# Redesigning a minibinder for an IucA/IucC family protein

The target is a bacterial IucA/IucC family C-terminal-domain containing protein.

Target sequence: MRGLPDTAASVKQLFGEVCLTFFEIMLRLFRIGLMPEIHGQNCVLIWKNGKIEHILLRDHDSVRLHLPWLTEQGIADPDYQIRPGYSNSLYNETPKKLLFYLQTLGIQVNLYAIIDTLSDTYGIEEPSLWSVLRVQLENAIQSVPFKPDVRREIEQIIFEKPDWPLKLLIKPLLEQSGVPGSMPSGQSRIQNPFLYVDETTIIS

Starting binder sequence: ELVLPIRLTYGGSTLTLTIDDDGEPKVDVEFDENSKSFPLLFFLLFFFLEDNGIDPNSETFKEIFEELIEIYEKRR

Co-folded model of the target and the binder:
Amino acid sequence: MRGLPDTAASVKQLFGEVCLTFFEIMLRLFRIGLMPEIHGQNCVLIWKNGKIEHILLRDHDSVRLHLPWLTEQGIADPDYQIRPGYSNSLYNETPKKLLFYLQTLGIQVNLYAIIDTLSDTYGIEEPSLWSVLRVQLENAIQSVPFKPDVRREIEQIIFEKPDWPLKLLIKPLLEQSGVPGSMPSGQSRIQNPFLYVDETTIIS
Amino acid sequence: ELVLPIRLTYGGSTLTLTIDDDGEPKVDVEFDENSKSFPLLFFLLFFFLEDNGIDPNSETFKEIFEELIEIYEKRR
């Protein structure tokens, strides 16, 4: 009994390493104006000596971008074709809009799915895994060579603003709940998970 | 539908998911010198399975995770 490795500690350490690696990759891409969706084998990154040397997209998938930052890096406009009648999520006019995809898809969808599974499988309290995630996000933000004003804006959006954008997983969530295929309206807001102290007084 | 074997490559490391003769999932990881590859291979496999309809709370998913944690603990 006491001779076994502390599995919960090993799981939390692995999750921290997953978070740090994920955030460093995503934030280094964000610094140059990119925010890919990483799921399965759709995107292959070549990482050597702490630098991204190559990005390989396997299918016709496109990468969300902020073109002014790509231009500053000397990277040419990929000239994506937006089909008539489809929304343009690929060309983002501001870095803030691009960062929303890290907050929604990266954290609220991808990393939270891992948190939920690790909590259920190993009995680890979710707040403990959220604390690990926060620490590694802070570490990743400091490790990426952002310009000072950009780093401050990232920190304000992620840690200081009272709410975050919310991305609903329409199809999988609705099917899990037993509600057939209806489409809720757009993106809504949630309370910032890193500022979660209920200051609301029960007076009303 | 999931097609096996699945191979995920990152940073010179390769993760292979197969089914053994008893129908049980098996995970094999070929590491490069940089052990930092494993966390992202873990991430990629997680979402590859979920994208292919494997329930994260299923027994199959848990068995794969247990193998991944063992590999991680041996290599840490």

All structures and binding outcomes here come from computed predictions of each variant's interface, not from measurements.

## Trial 1: P56K

The starting design is the first baseline. It has no reliable placement on the target, so the contacts of its loop residue P56 are unknown. Would the binder be predicted to bind better or worse after P56K?

Result: Neither, it should be similar. With lysine the placement stays uncertain, and the change is dropped.

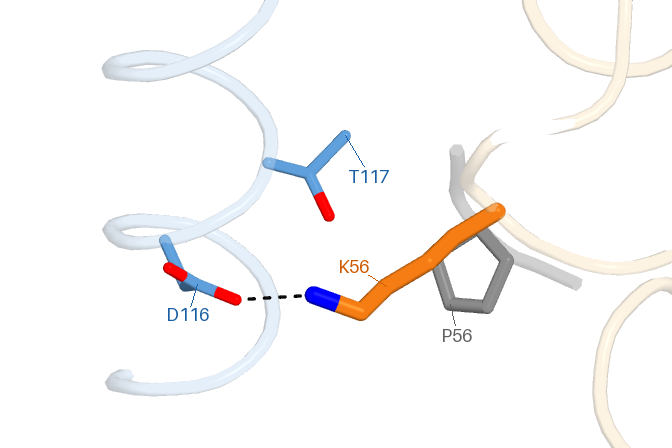
P56K with target D116 and T117, showing the old side chain in gray, the new one in orange and target residues in blue. Dashes in these pictures mark polar contacts in a single prediction; only those that persist from model to model count as bonds in the text.

## Trial 2: P39N

P39 sits in the binder's first helix, with no known partners. If you tried P39N, what predicted outcome would you anticipate?

Result: A decline. Polar asparagine replaces a rigid, nonpolar ring, but there are no trustworthy contacts to explain the loss. Proline stays.

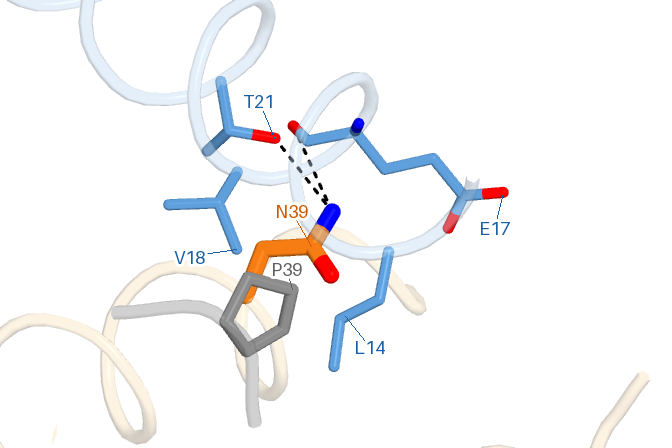
P39N with target L14, E17, V18 and T21.

## Trial 3: F48A

F48 is a large aromatic residue in the same helix, its contacts also unresolved. True or false: F48A would outperform the baseline in modelled binding.

Result: False, the two roughly tie. Removing the ring leaves the binding mode unsettled, and phenylalanine remains.

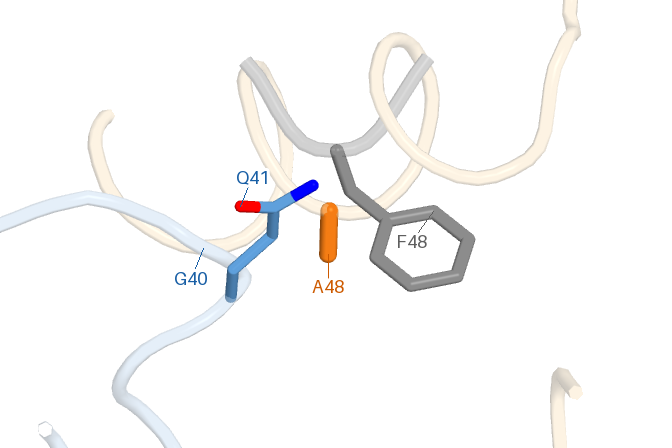
F48A with target G40 and Q41.

## Trial 4: L44N

Hydrophobic L44, another first-helix residue without established contacts, becomes asparagine. Claim: L44N is a better predicted binder than the baseline. Agree or disagree?

Result: Disagree; it is predicted to bind worse and is discarded. Neither version docks convincingly, though losing a hydrophobic, helix-friendly side chain may be the cost.

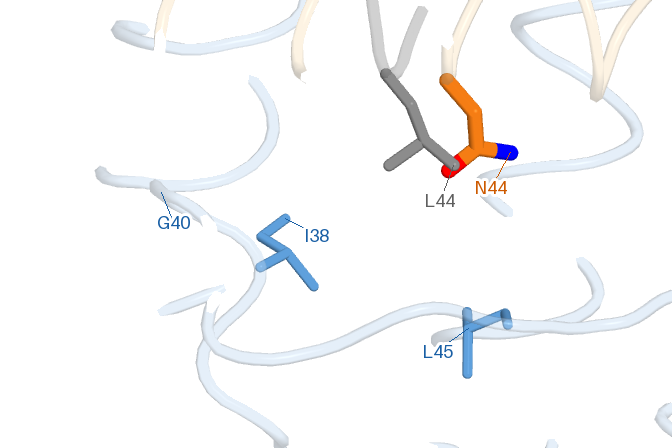
L44N with target I38, G40 and L45.

## Trial 5: L44K

Imagine that the same leucine becomes a positively charged lysine. How would the computed affinity compare?

Result: Lower than the baseline's, so leucine stays. The placement is still unclear. Lysine suits helices better than asparagine does, so the two losses together suggest a preference for nonpolar character here.

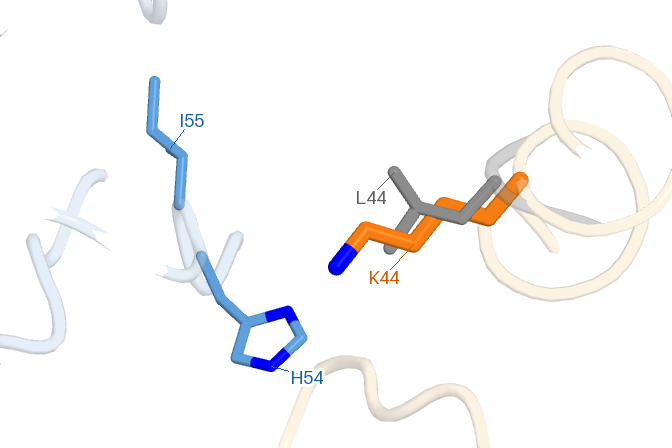
L44K with target H54 and I55, the old binder overlaid on the new pose.

## Trial 6: F43S

Next door, binder F43, whose partners are undetermined, becomes a small, polar serine. Is F43S modelled as a weaker or stronger partner for the target?

Result: Weaker, it appears, and F43 is retained. Lost hydrophobic surface is a plausible cause, although no dependable structure confirms it.

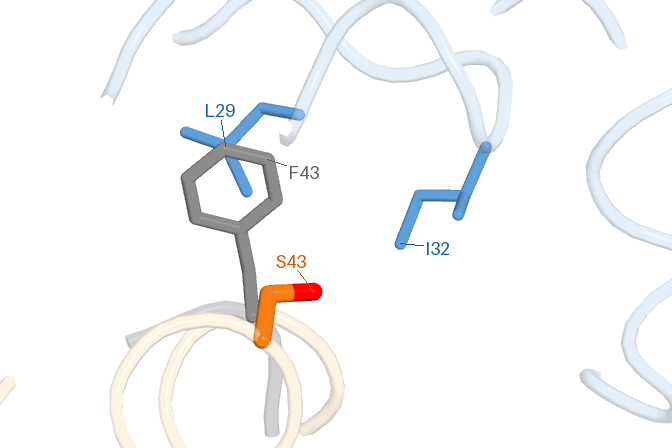
F43S with target L29 and I32, the old binder overlaid on the new pose.

## Trial 7: E66D

E66 lies in the binder's second helix, with no assignable contacts. Aspartate keeps its charge on a shorter side chain. Would predicted binding be better or worse after E66D?

Result: Better, and E66D joins the baseline. The binder now takes a defined position, with D66 hydrogen-bonding to target Y122. The shorter side chain may hold its carboxylate at a more suitable distance.

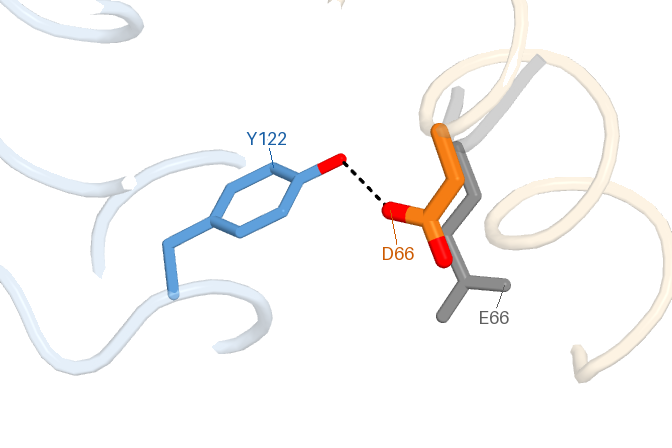
E66D with target Y122.

## Trial 8: N57H

N57, in the loop between the binder's helices, only grazes target D120. If you tried N57H, what would you expect of the prediction?

Result: An improvement, which is carried forward. H57 rests against target D116 and D120 and hydrogen-bonds to both. Its ring, with two nitrogens able to donate hydrogen bonds when protonated, probably spans this acidic patch better.

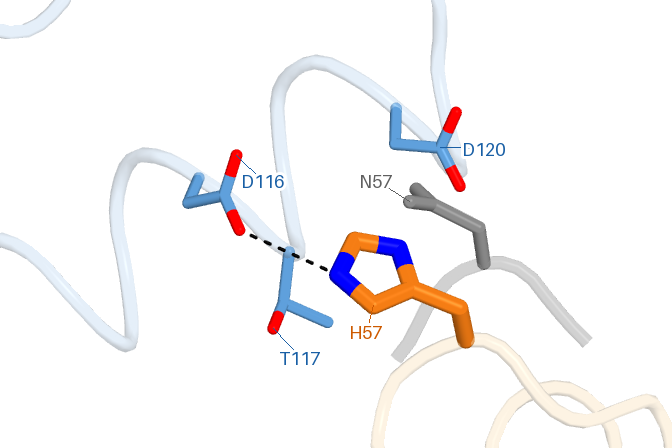
N57H with target D116, T117 and D120.

## Trial 9: P39M

Binder P39 now lies against E17 and V18 on a target helix. True or false: P39M would beat the baseline in computed binding.

Result: False, it would underperform, so proline stays. Methionine keeps those partners and reaches target L14 and T21, while binder K36 gains a salt bridge to target E24. Added contacts do not explain a decline. Since asparagine also loses here, proline's effect on backbone shape may be what matters.

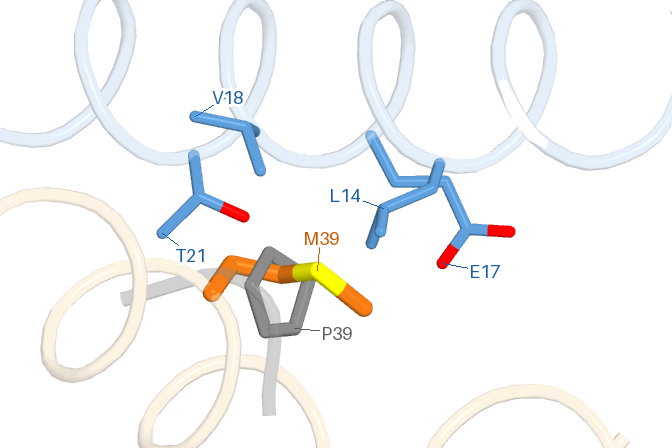
P39M with target L14, E17, V18 and T21.

## Trial 10: D51E

D51, in the binder's first helix, leans on target loop residues G40 and Q41. Claim: lengthening it to glutamate improves predicted binding. Agree or disagree?

Result: Disagree; it is about equal, and D51 remains. E51 contacts target H39 and G40 and hydrogen-bonds to H39, but leaves Q41. The gain and loss may cancel.

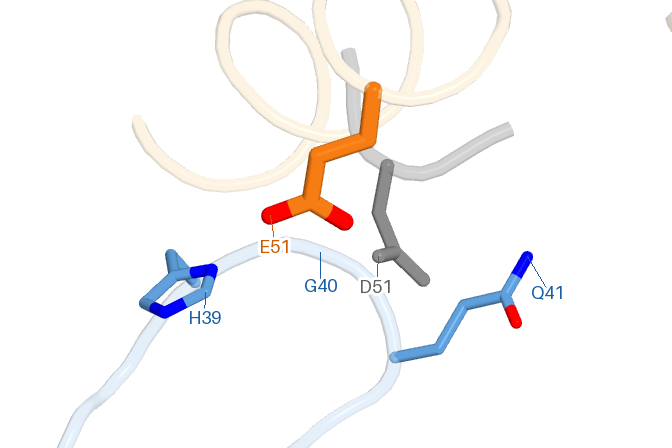
D51E with target H39, G40 and Q41.

## Trial 11: F65L

F65, in the binder's second helix, makes only glancing contact with target Y122. Imagine a version differing only by F65L. How would its modelled affinity compare?

Result: Higher, making this the new baseline. L65 settles against Y122, although binder F43 loses its contact with target L111. Leucine probably fits beside the tyrosine more easily than a rigid phenyl ring does.

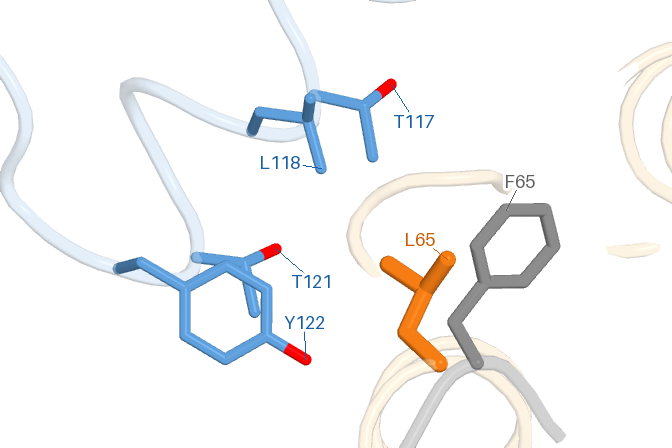
F65L with target T117, L118, T121 and Y122.

## Trial 12: D51E

With L65 in place, binder D51 just brushes target G40. In this setting, is D51E a weaker or stronger predicted partner?

Result: Apparently neither, and aspartate stays. E51 only skims target H39 and G40, without the earlier hydrogen bond. Both trials suggest that the length of this acidic side chain matters little.

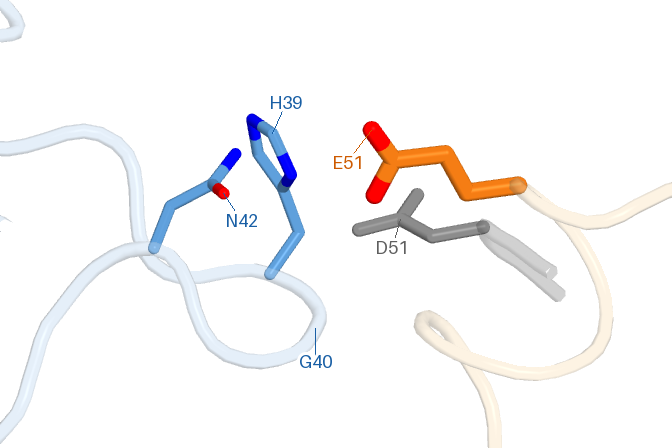
D51E with target H39, G40 and N42.

## Trial 13: F47Q

F47, in the binder's first helix, covers N110, A113 and I114 on a target helix. Would the binder be expected to bind better or worse after F47Q?

Result: Neither, it should be similar, so F47 is kept. Glutamine gives up A113 and I114 but stays against N110 and hydrogen-bonds to it. Binder F43 also regains target L111, and binder L65 forms a backbone hydrogen bond with target Y122. These gains may offset the lost packing.

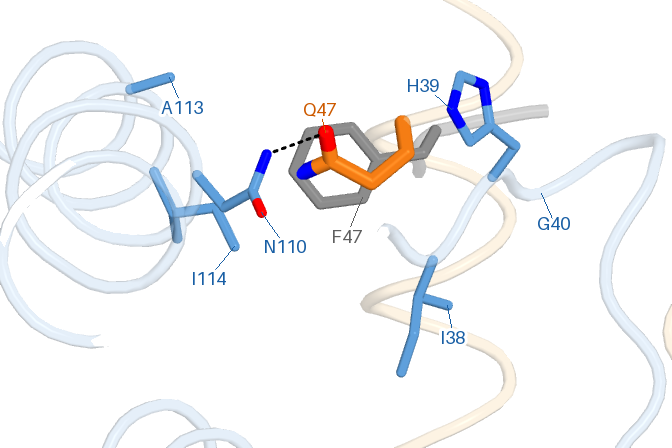
F47Q with target I38, H39, G40, N110, A113 and I114.

## Trial 14: F47N

The same ring, lying across target N110, A113 and I114, now becomes the shorter amide asparagine. What computed outcome would you anticipate?

Result: Essentially no change, and the baseline stands. N47 scarcely reaches target I38 and N110, while binder F43 again picks up target L111. With both amides tolerated, the ring seems dispensable, perhaps because F43 compensates.

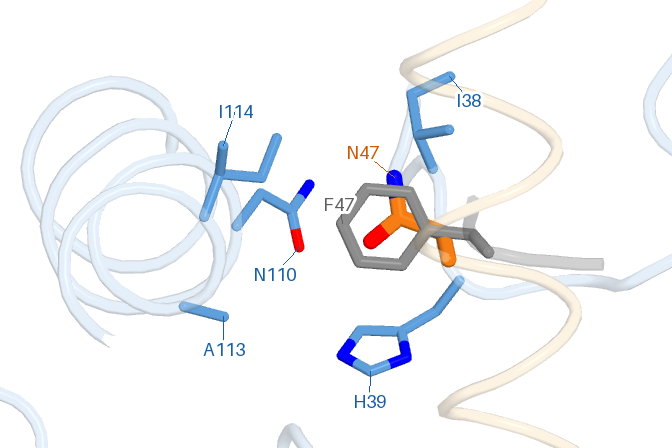
F47N with target I38, H39, N110, A113 and I114.

## Trial 15: L40M

L40, in the binder's first helix, sits against target I25. True or false: L40M would outperform the baseline in predicted binding.

Result: True, by a large margin, and the change is adopted. M40 packs against target T21 instead, a helical turn from I25. Unbranched, flexible methionine may follow this surface better, though that shift alone does not explain the size of the gain.

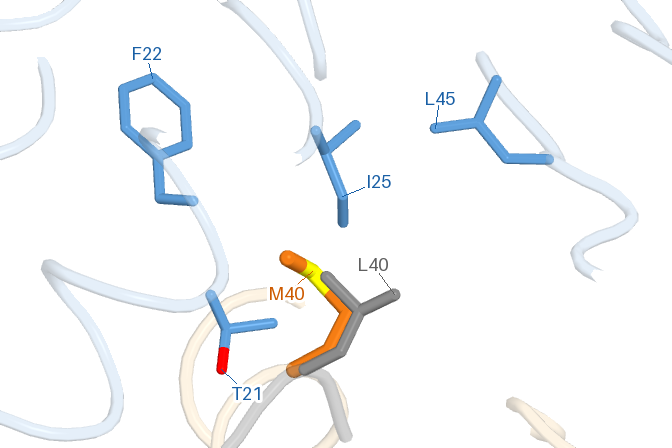
L40M with target T21, F22, I25 and L45.

## Trial 16: R76Q

R76, the binder's C-terminal residue, hydrogen-bonds to target S10 and Q13. Claim: R76Q is a better modelled binder than the baseline. Agree or disagree?

Result: Disagree; it is about equal, and arginine stays. Q76 keeps only the bond to Q13. Target R2 also loses its salt bridge with binder E59 and its packing with binder K62 and D66. These contacts may contribute little, as is common where water competes for polar groups.

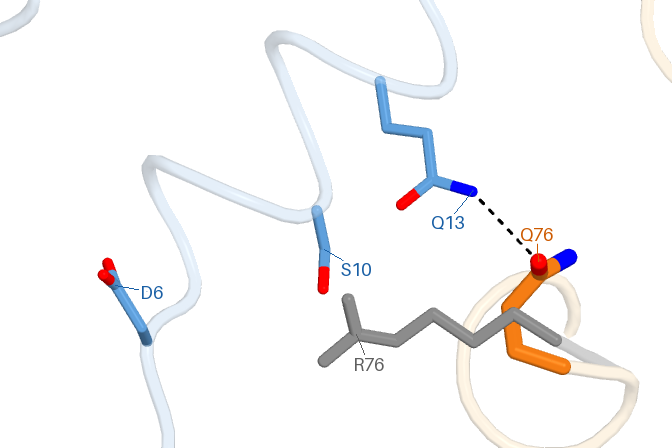
R76Q with target D6, S10 and Q13.

## Trial 17: E73A

E73, in the binder's second helix, touches target S10 and hydrogen-bonds to it. Imagine trimming it to alanine. How would the predicted affinity compare?

Result: Roughly unchanged, and E73 is retained. A73 loses the hydrogen bond and hardly meets S10, suggesting that this bond adds little.

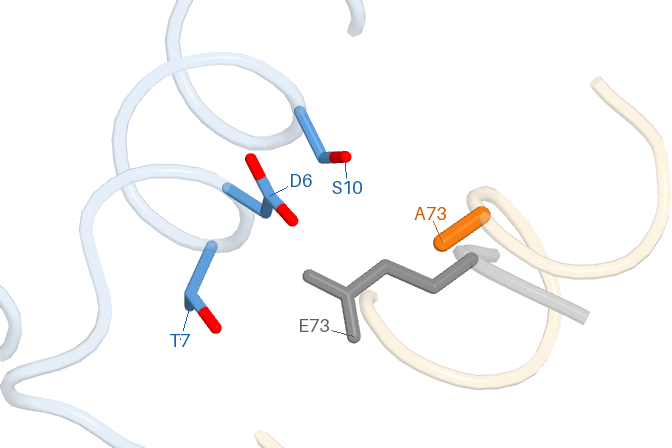
E73A with target D6, T7 and S10.

## The resulting design

The best design carries L40M, N57H, F65L and E66D. It is predicted to bind far better than the start, with a confidently modelled interface.

Final binder sequence: ELVLPIRLTYGGSTLTLTIDDDGEPKVDVEFDENSKSFPMLFFLLFFFLEDNGIDPHSETFKEILDELIEIYEKRR

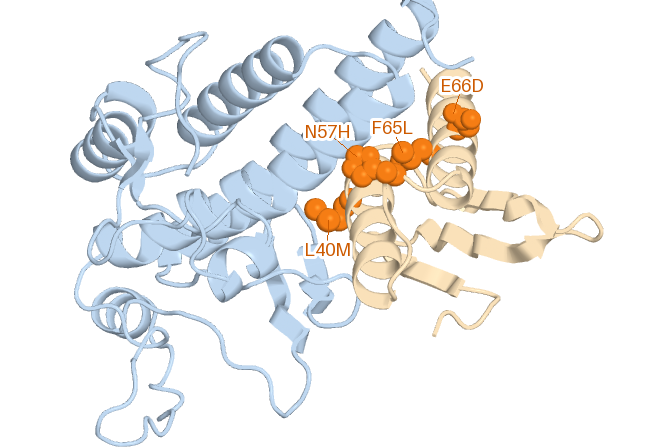
The whole final complex, with the target in pale blue, the binder in pale orange and side chains that differ from the start as orange spheres.

## What this target wants from a binder

The predictions favor a hydrophobic face on the binder's first helix. Binder F38, P39, M40 and F42 line the target helix from L14 to T21. Binder F43 reaches target V18, F22, I38, N110 and I114, while binder F46 covers target A113, I114 and T117. Methionine is strongly preferred to leucine at position 40, and proline to asparagine or methionine at 39. Polar replacements for F43 and L44 look best avoided, although that evidence comes from designs with uncertain placement.

Further along the binder, the predictions favor a close match in size and chemistry: histidine at 57 to hydrogen-bond with target D116 and D120, leucine at 65 against target T121 and Y122, and a short acid at 66. In the final model, D66 hydrogen-bonds to target Y122 and forms a salt bridge with target R2.

Binder positions 47, 51, 73 and 76 tolerate the changes tried, as do 48 and 56 in the starting design. Avoid choosing a side chain simply because it adds contacts: methionine at 39 touches more of this target than proline does, yet lowers predicted binding.